# Mutating a minibinder against shikimate kinase

The target is bacterial shikimate kinase.

Target sequence: MKNIILIGMPGAGKSTIGVVLAKTLGLNFLDTDLVIQQIHGAVLQDILNKNGLVAFKKIENTILSTISVKDSVIATGGSAVYSANGMKHLKEDGTVVYLQLDFEEVNKRIKNISTRGIVIEDGFSLLDLYNERLPLYKQFAEITVECSGLDLEAIVKEITLRI

Starting binder: STVFELLELIPENFSHEEIKEILKENTDAESFQKYLISKNEDFKGYTEEDYVKLFKVMRQLFLQ

This is the structural model for those sequences.
């Protein structure tokens, strides 16, 4: 079975949906943010604070381009779509699923989550980030799931029917 | 990080299919380290701890 690649904004539930989806389909699960944390011995916020955004994007690009697992659900970070080489590599053996949320829902969810896994520069709003990333998510997505108003089971069911 | 430098060296020396075979044939970090050094001396400059971390990550990326 092709890999399933989950993309979307921070707060979209990529890891949570990804684990349940993998369990439902009898697939393995890989979280690229956890791999990056393991390599550096730190949480993503500390890695971002110490290395900066440019270095973090390089790290992420290398990890995404190196993945060679089969029969897996792969949850990616919100900034994965900046890695054109990584996304191209993932698409060769995977189906890209965009977990889309309206900006209002992203904004609400991020207020309840620290800046872990969120890549925002000074002077750049969350709305600016959303608008910058939206066309990239749409560019790479083969399946788009509108997640606003759906619970976890409904989202997993929709992905399963459309794979 | 030093582990990230090691990870960058891997695809410069081996294809993804070769990496899978290396990981299958070398089932611990020590044998993985020795094998890599035997193929390219550039792998010498790293600690056992670096290789323990790298080996775990490489298995997750290739064999999971």
């Amino acid at each position: 079975m092709k890999n399933i690649i989950l993309i979307g904004m921070p707060g979209a539930g990529k890891s949570t949906i990804g684990v349940v989806l993998a369990k439902t389909l009898g697939l393995n699960f890989l979280d690229t943010d956890l791999v990056i944390q393991q390599i550096h011995g730190a949480v993503l916020q500390d890695i971002l604070n110490k290395n900066g955004l440019v270095a973090f994007k390089k790290i992420e690009n290398t990890i995404l381009s190196t993945i060679s697992v089969k029969d897996s659900v792969i949850a990616t970070g919100g900034s994965a779509v900046y890695s054109a080489n990584g996304m191209k590599h993932l698409k060769e053996d995977g189906t890209v699923v965009y977990l889309q949320l309206d900006f209002e829902e992203v904004n609400k969810r991020i207020k309840n989550i620290s800046t872990r896994g969120i890549v925002i520069e000074d002077g750049f709003s969350l709305l600016d980030l959303y608008n910058e990333r939206l066309p990239l998510y749409k560019q790479f997505a083969e399946i788009t799931v509108e997640c606003s108003g759906l619970d976890l089971e409904a989202i997993v069911k929709e992905i399963t029917l459309r794979i | 990080s030093t582990v990230f430098e090691l990870l960058e060296l891997i695809p410069e020396n081996f294809s993804h299919e070769e990496i899978k075979e290396i990981l299958k044939e070398n089932t611990d970090a020590e044998s993985f380290q020795k094998y890599l050094i035997s193929k390219n001396e550039d792998f010498k400059g790293y600690t056992e701890e670096d290789y323990v971390k790298l080996f775990k990550v490489m298995r997750q990326l290739f064999l999971q």

All structures here are computed rather than measured, so every effect on binding is a prediction.

## 1. What do E8R and K56H do to the starting binder?

Predicted binding is essentially unchanged, so the start remains the working design. In the binder's first helix, E8 grazes target K58 and T62, while R8 grazes only T62. Position 56, in helix 5, makes no lasting contact with either side chain. Both sites seem too peripheral for their charges to matter much.

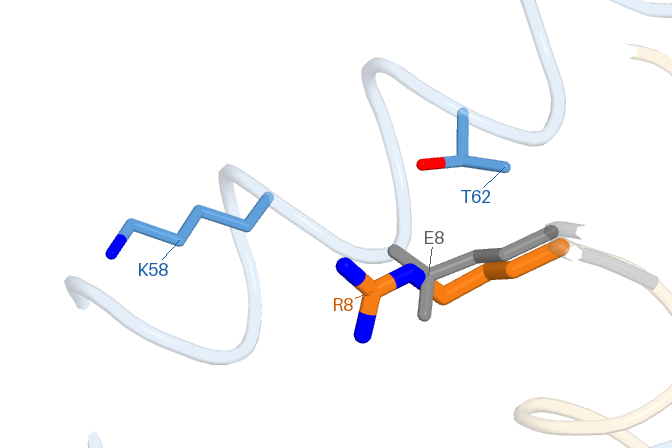
Binder mutation E8R beside target K58 and T62, with the old side chain gray, the new one orange and target residues blue. Each close-up shows one of several predicted models, with close polar atoms joined by dashes; some don't hold up in repeat predictions, and the text doesn't count them.

## 2. How does a variant with F4Y, L7I and L63A fare?

Computed binding stays about level, and the mutations are not kept. Binder F4 rests against target I39, I59 and T62; tyrosine keeps an aromatic ring on this patch and hydrogen-bonds to target H40. Binder position 7 shifts from target I63 to T62 and T66, while binder position 63 stays marginal.

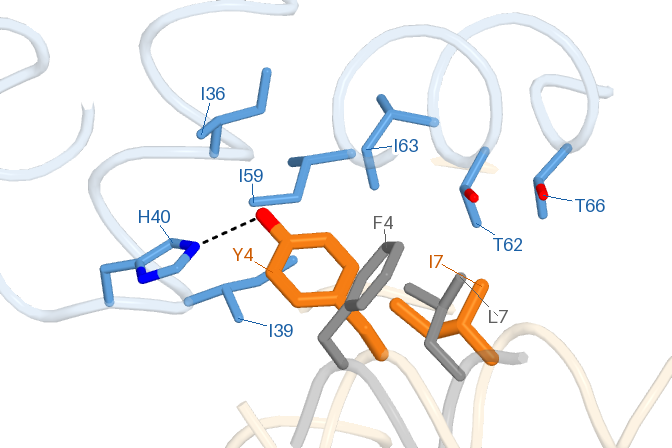
F4Y and L7I with target I39, H40, I59, T62, I63 and T66.

## 3. What happens with S1G and F4W?

Predicted affinity decreases sharply. Glycine loses binder S1's contact with target H40, and the bulkier W4 reaches target I63 but leaves I39. Binder Q64 also loses its backbone hydrogen bond to target N28. Tryptophan may fit the patch poorly, though either mutation could be responsible.

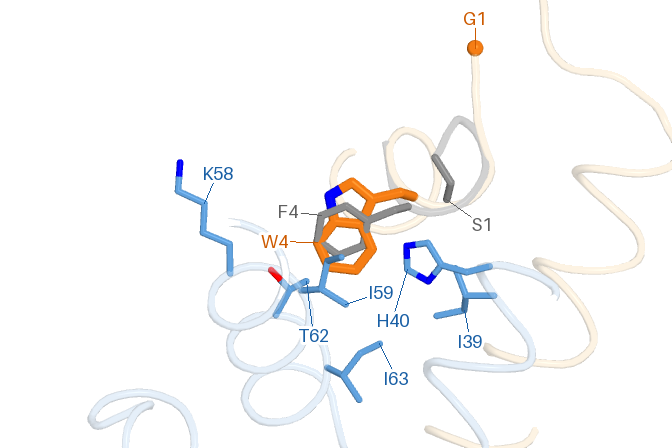
F4W and S1G with target I39, H40, I59, T62 and I63.

## 4. What is the effect of L7Q with L61M?

Computed binding goes far down, and the variant has no reliable placement on the target. Binder L7 had covered target I63, while L61, in helix 5, lay against target V35 and formed backbone hydrogen bonds with S68 and V69. Polar glutamine and flexible, unbranched methionine may each be a poor substitute on these nonpolar surfaces.

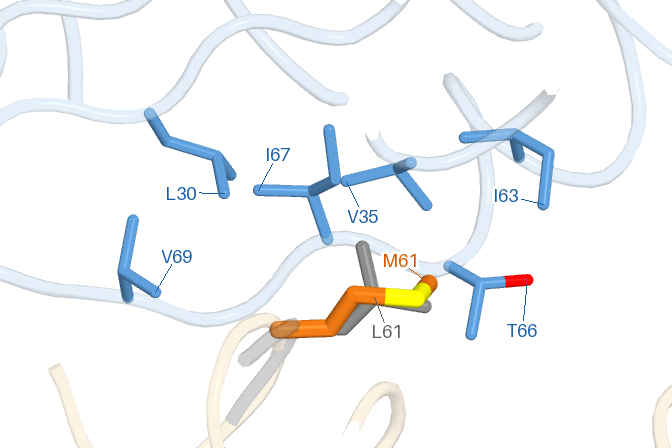
L61M with target L30, V35, I63, T66, I67 and V69.

## 5. Do V3A, D28T and Y51F change anything?

Predicted binding is improved, and this variant becomes the working design. The smaller A3 still touches target I39, while binder positions 28 and 51 remain off the interface. Binder L61 gains contact with target I67, which suggests a subtle resettling but singles out no mutation.

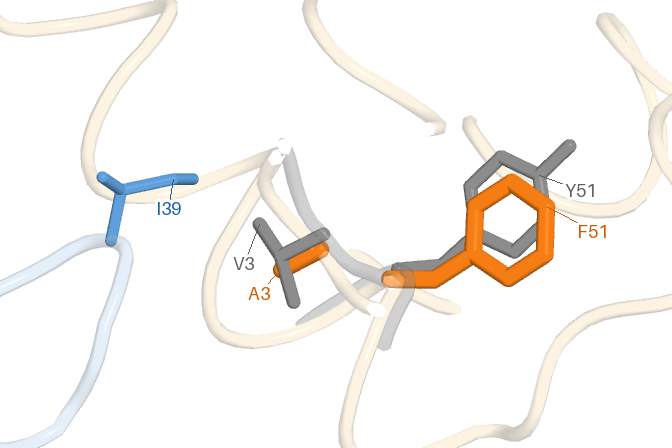
V3A and Y51F with target I39.

## 6. What follows from L61G and L63I?

The pair is predicted to impair binding severely, leaving no dependable bound arrangement. Binder L61 had nestled among target V35, T66 and I67, whereas binder L63 only brushed V69. Glycine removes the side chain and tends to loosen helices, making L61G the likelier cause.

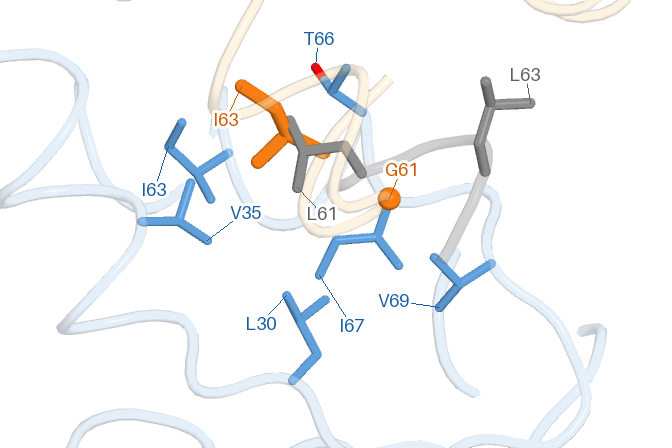
L61G and L63I laid onto the earlier design's pose, with target V35, T66, I67 and V69.

## 7. How do F4N and L61R compare with the working design?

The variant is far inferior by the score, and its position on the target is uncertain. Asparagine replaces the ring that covered target I39, H40, I59 and T62, and arginine brings charge to the site by target V35 and I67. Both plausibly disrupt hydrophobic packing.

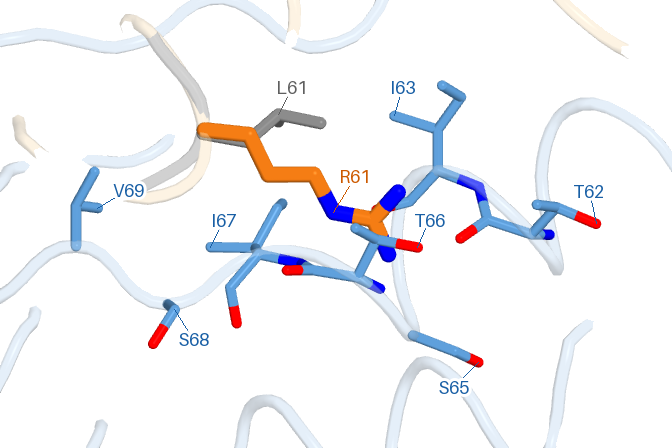
L61R laid onto the earlier design's pose, with target I63, T66, I67, S68 and V69.

## 8. What comes of H16R with L61A?

Predicted binding is greatly reduced, with no trustworthy docking. Binder H16, in helix 2, had leaned on target T66. Alanine is nonpolar but probably too short to fill L61's space beside target V35 and I67, although the arginine may contribute too.

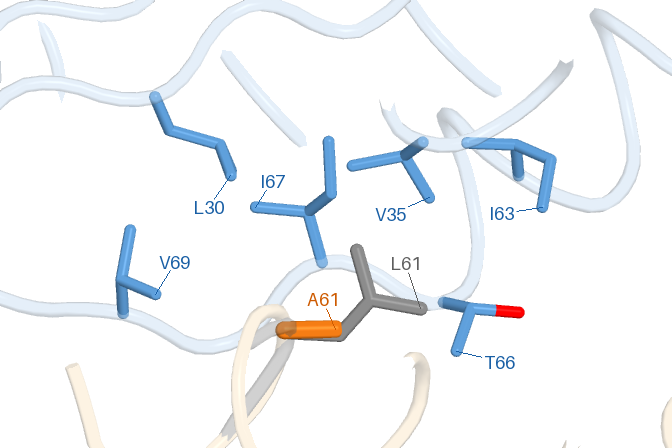
L61A with target L30, V35, I63, T66, I67 and V69.

## 9. Where do F4I and E8K lead?

Computed binding goes down. Binder I4 retains target I39, H40 and I59 but loses T62, which K8 only skims. New contacts from binder L7 and L61 to target I63 do not make up the difference. A branched side chain may cover this patch less well than a flat ring.

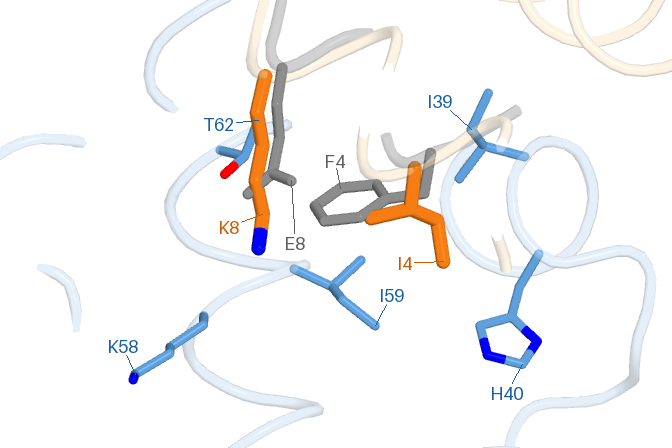
F4I and E8K with target I39, H40, K58, I59 and T62.

## 10. What do P11L and M58F do?

Predicted affinity increases, and both mutations join the working design. In helix 1, L11 reaches target T66 where proline had no stable contact, and binder H16 gains a hydrogen bond to target S68. Binder V57 loses target Q38, and position 58 stays off the interface. Replacing proline may also steady the helix, but an internal effect of F58 cannot be excluded.

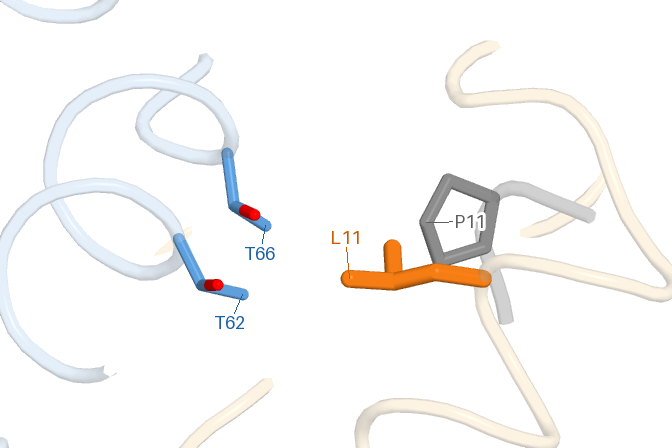
P11L with target T62 and T66.

## 11. How does the binder respond to H16D and K53N?

Predicted binding is reduced. The short, charged D16 gives up histidine's contact with target T66 and hydrogen bond to S68, and binder F4 loses target H40. N53 bonds to the backbone of target Q38 and I39, residues that lysine merely grazed, but the losses apparently weigh more.

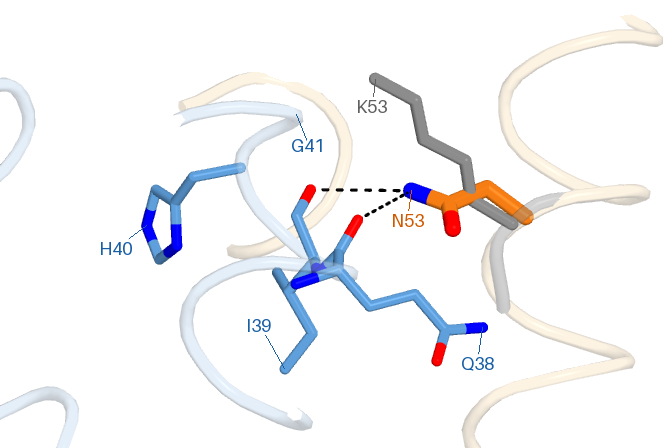
K53N with target Q38, I39, H40 and G41.

## 12. What about F4S, H16R and K53R together?

This variant is inferior by the score. Binder R16 trades target T66 and S68 for hydrogen bonds to H89 and the S65 backbone, and binder R53 bonds to the target's H40 backbone. The small S4, however, scarcely reaches target I39 and I59. The added polar bonds seem not to repay the loss of the ring.

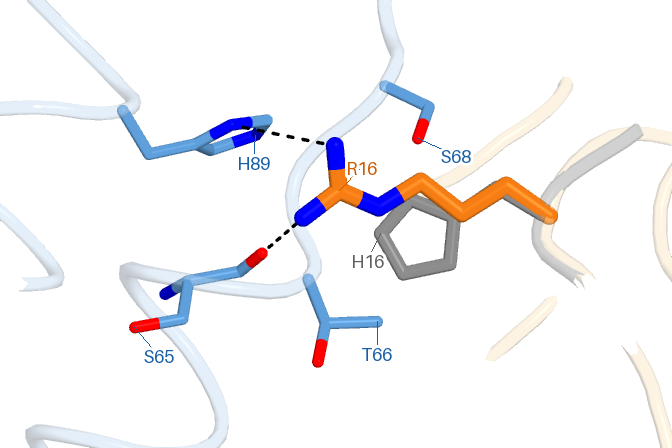
H16R with target S65, T66, S68 and H89.

## 13. What results from L6A and G45D?

Computed binding goes up, and the working design takes both mutations. Neither position, in helices 1 and 4 respectively, holds a target contact before or after. Elsewhere, binder F4 gains target I63, and binder L7 and L54 settle against target I39. The effect looks indirect, and the contacts do not reveal how it arises.

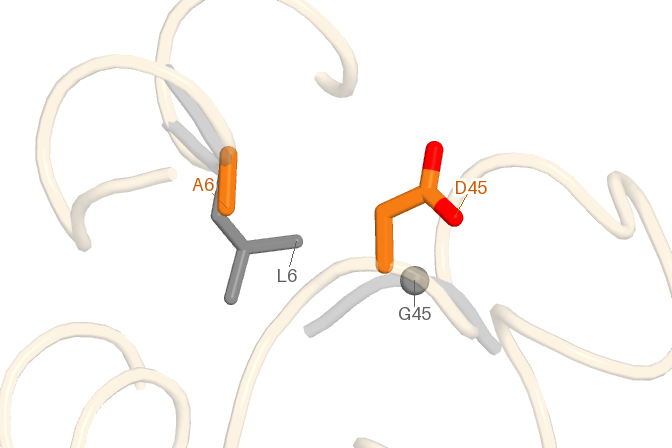
L6A and G45D, with no target residue near enough to draw.

## 14. How do F4I and L54M perform?

Predicted affinity decreases steeply. Binder I4 keeps target I39 and I59 but loses H40, T62 and I63, and M54 lacks leucine's contact with target I39. Both mutations thin the hydrophobic packing, so they may share the cost.

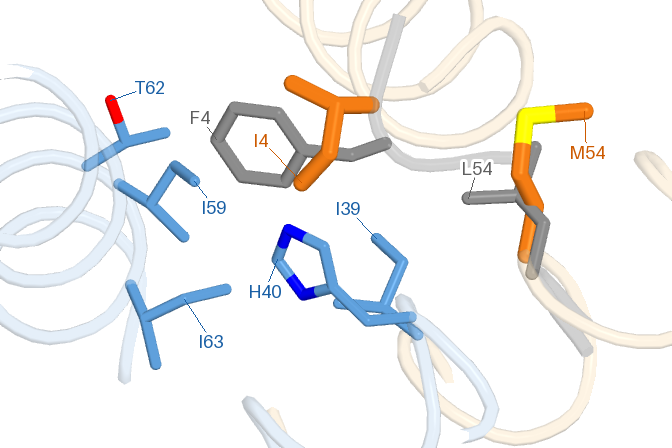
F4I and L54M with target I39, H40, I59, T62 and I63.

## 15. Does pairing F4L with K56R matter?

The pair is predicted to impair binding greatly. Of the broad patch under binder F4, leucine holds only target I59. Binder position 56 remains positively charged and out of contact, so the missing ring is the probable cause. Hydrophobicity alone appears insufficient at position 4.

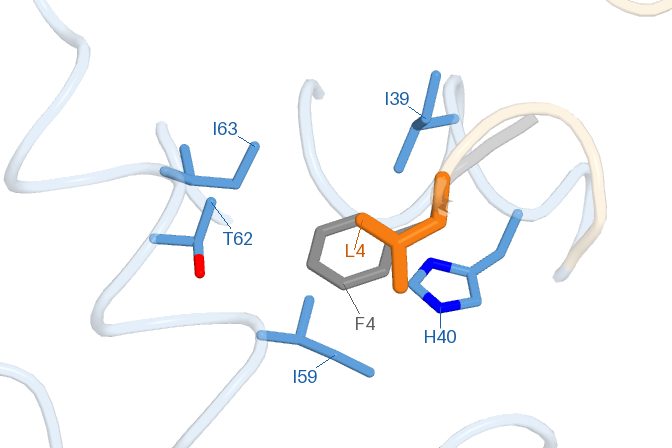
F4L with target I39, H40, I59, T62 and I63.

## 16. What is the outcome of L11R, F62E and Q64R?

Computed binding goes down. Binder positions 11 and 64, both marginal in the working design, gain contacts: R11 hydrogen-bonds to target T66, and R64 meets target V69 and pairs backbones with K70. But E62 only skims target T66 and S68, where phenylalanine lay snugly. Exchanging that ring for a charge may outweigh the gains.

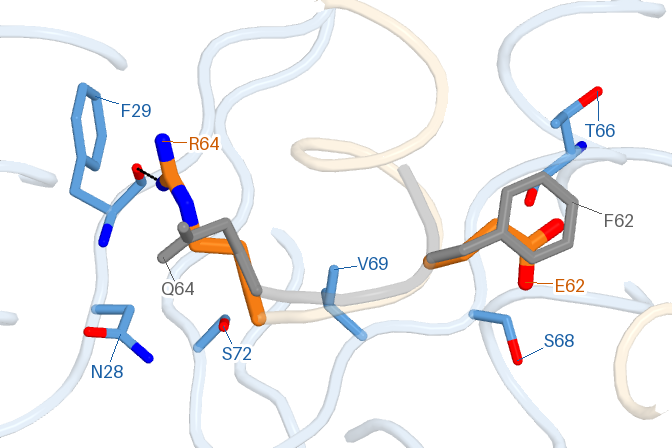
Q64R and F62E with target N28, T66, S68, V69 and S72.

## 17. What happens when F4L, H16K and L61R are combined?

Predicted binding is much reduced, and no convincing complex emerges. The binder loses its ring over target I39 and I59, its histidine against T66, and its leucine among V35, I63, T66 and I67. Charge at that largely nonpolar leucine site is probably costly, but the effects cannot be separated.

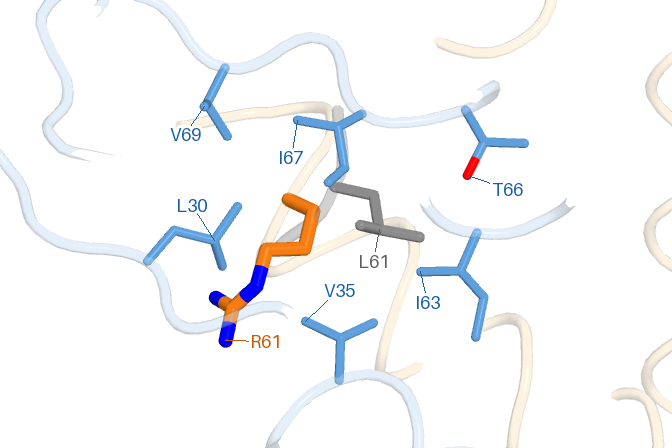
L61R with target L30, V35, I63, T66, I67 and V69.

## What does this target want from a binder?

The best design is variant 13, far superior to the start by the score and with a confidently modeled interface. It carries V3A, L6A, P11L, D28T, G45D, Y51F and M58F.

Final binder: STAFEALELILENFSHEEIKEILKENTTAESFQKYLISKNEDFKDYTEEDFVKLFKVFRQLFLQ

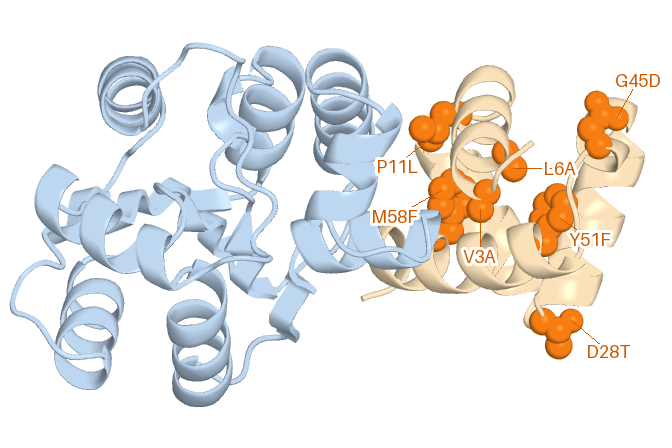
The whole final complex, with the target pale blue, the binder pale orange and side chains that differ from the start as orange spheres.

The predictions favor a mostly hydrophobic face built from binder helices 1 and 5. Position 4 suits phenylalanine, spread over target I39, H40, I59, T62 and I63; tyrosine also appears tolerated. Position 61 suits leucine, with its side chain among target V35, I63, T66 and I67 and its backbone bonded to S68 and V69. Every variant replacing this leucine fares far worse, though each carries other mutations too.

Around these anchors, the binder's nonpolar A3, L7, L54 and V57 gather on target I39, and its Q60 hydrogen-bonds to target Q38. The rings of binder H16 and F62 cover target T66. Mutations away from the interface feature in every predicted gain, perhaps by helping these residues settle.

The predictions argue against small, polar, aliphatic or oversized side chains at binder position 4, against replacing L61, and against charge at positions 16 and 62. Extra hydrogen bonds at the rim are not expected to make up for lost packing at the center.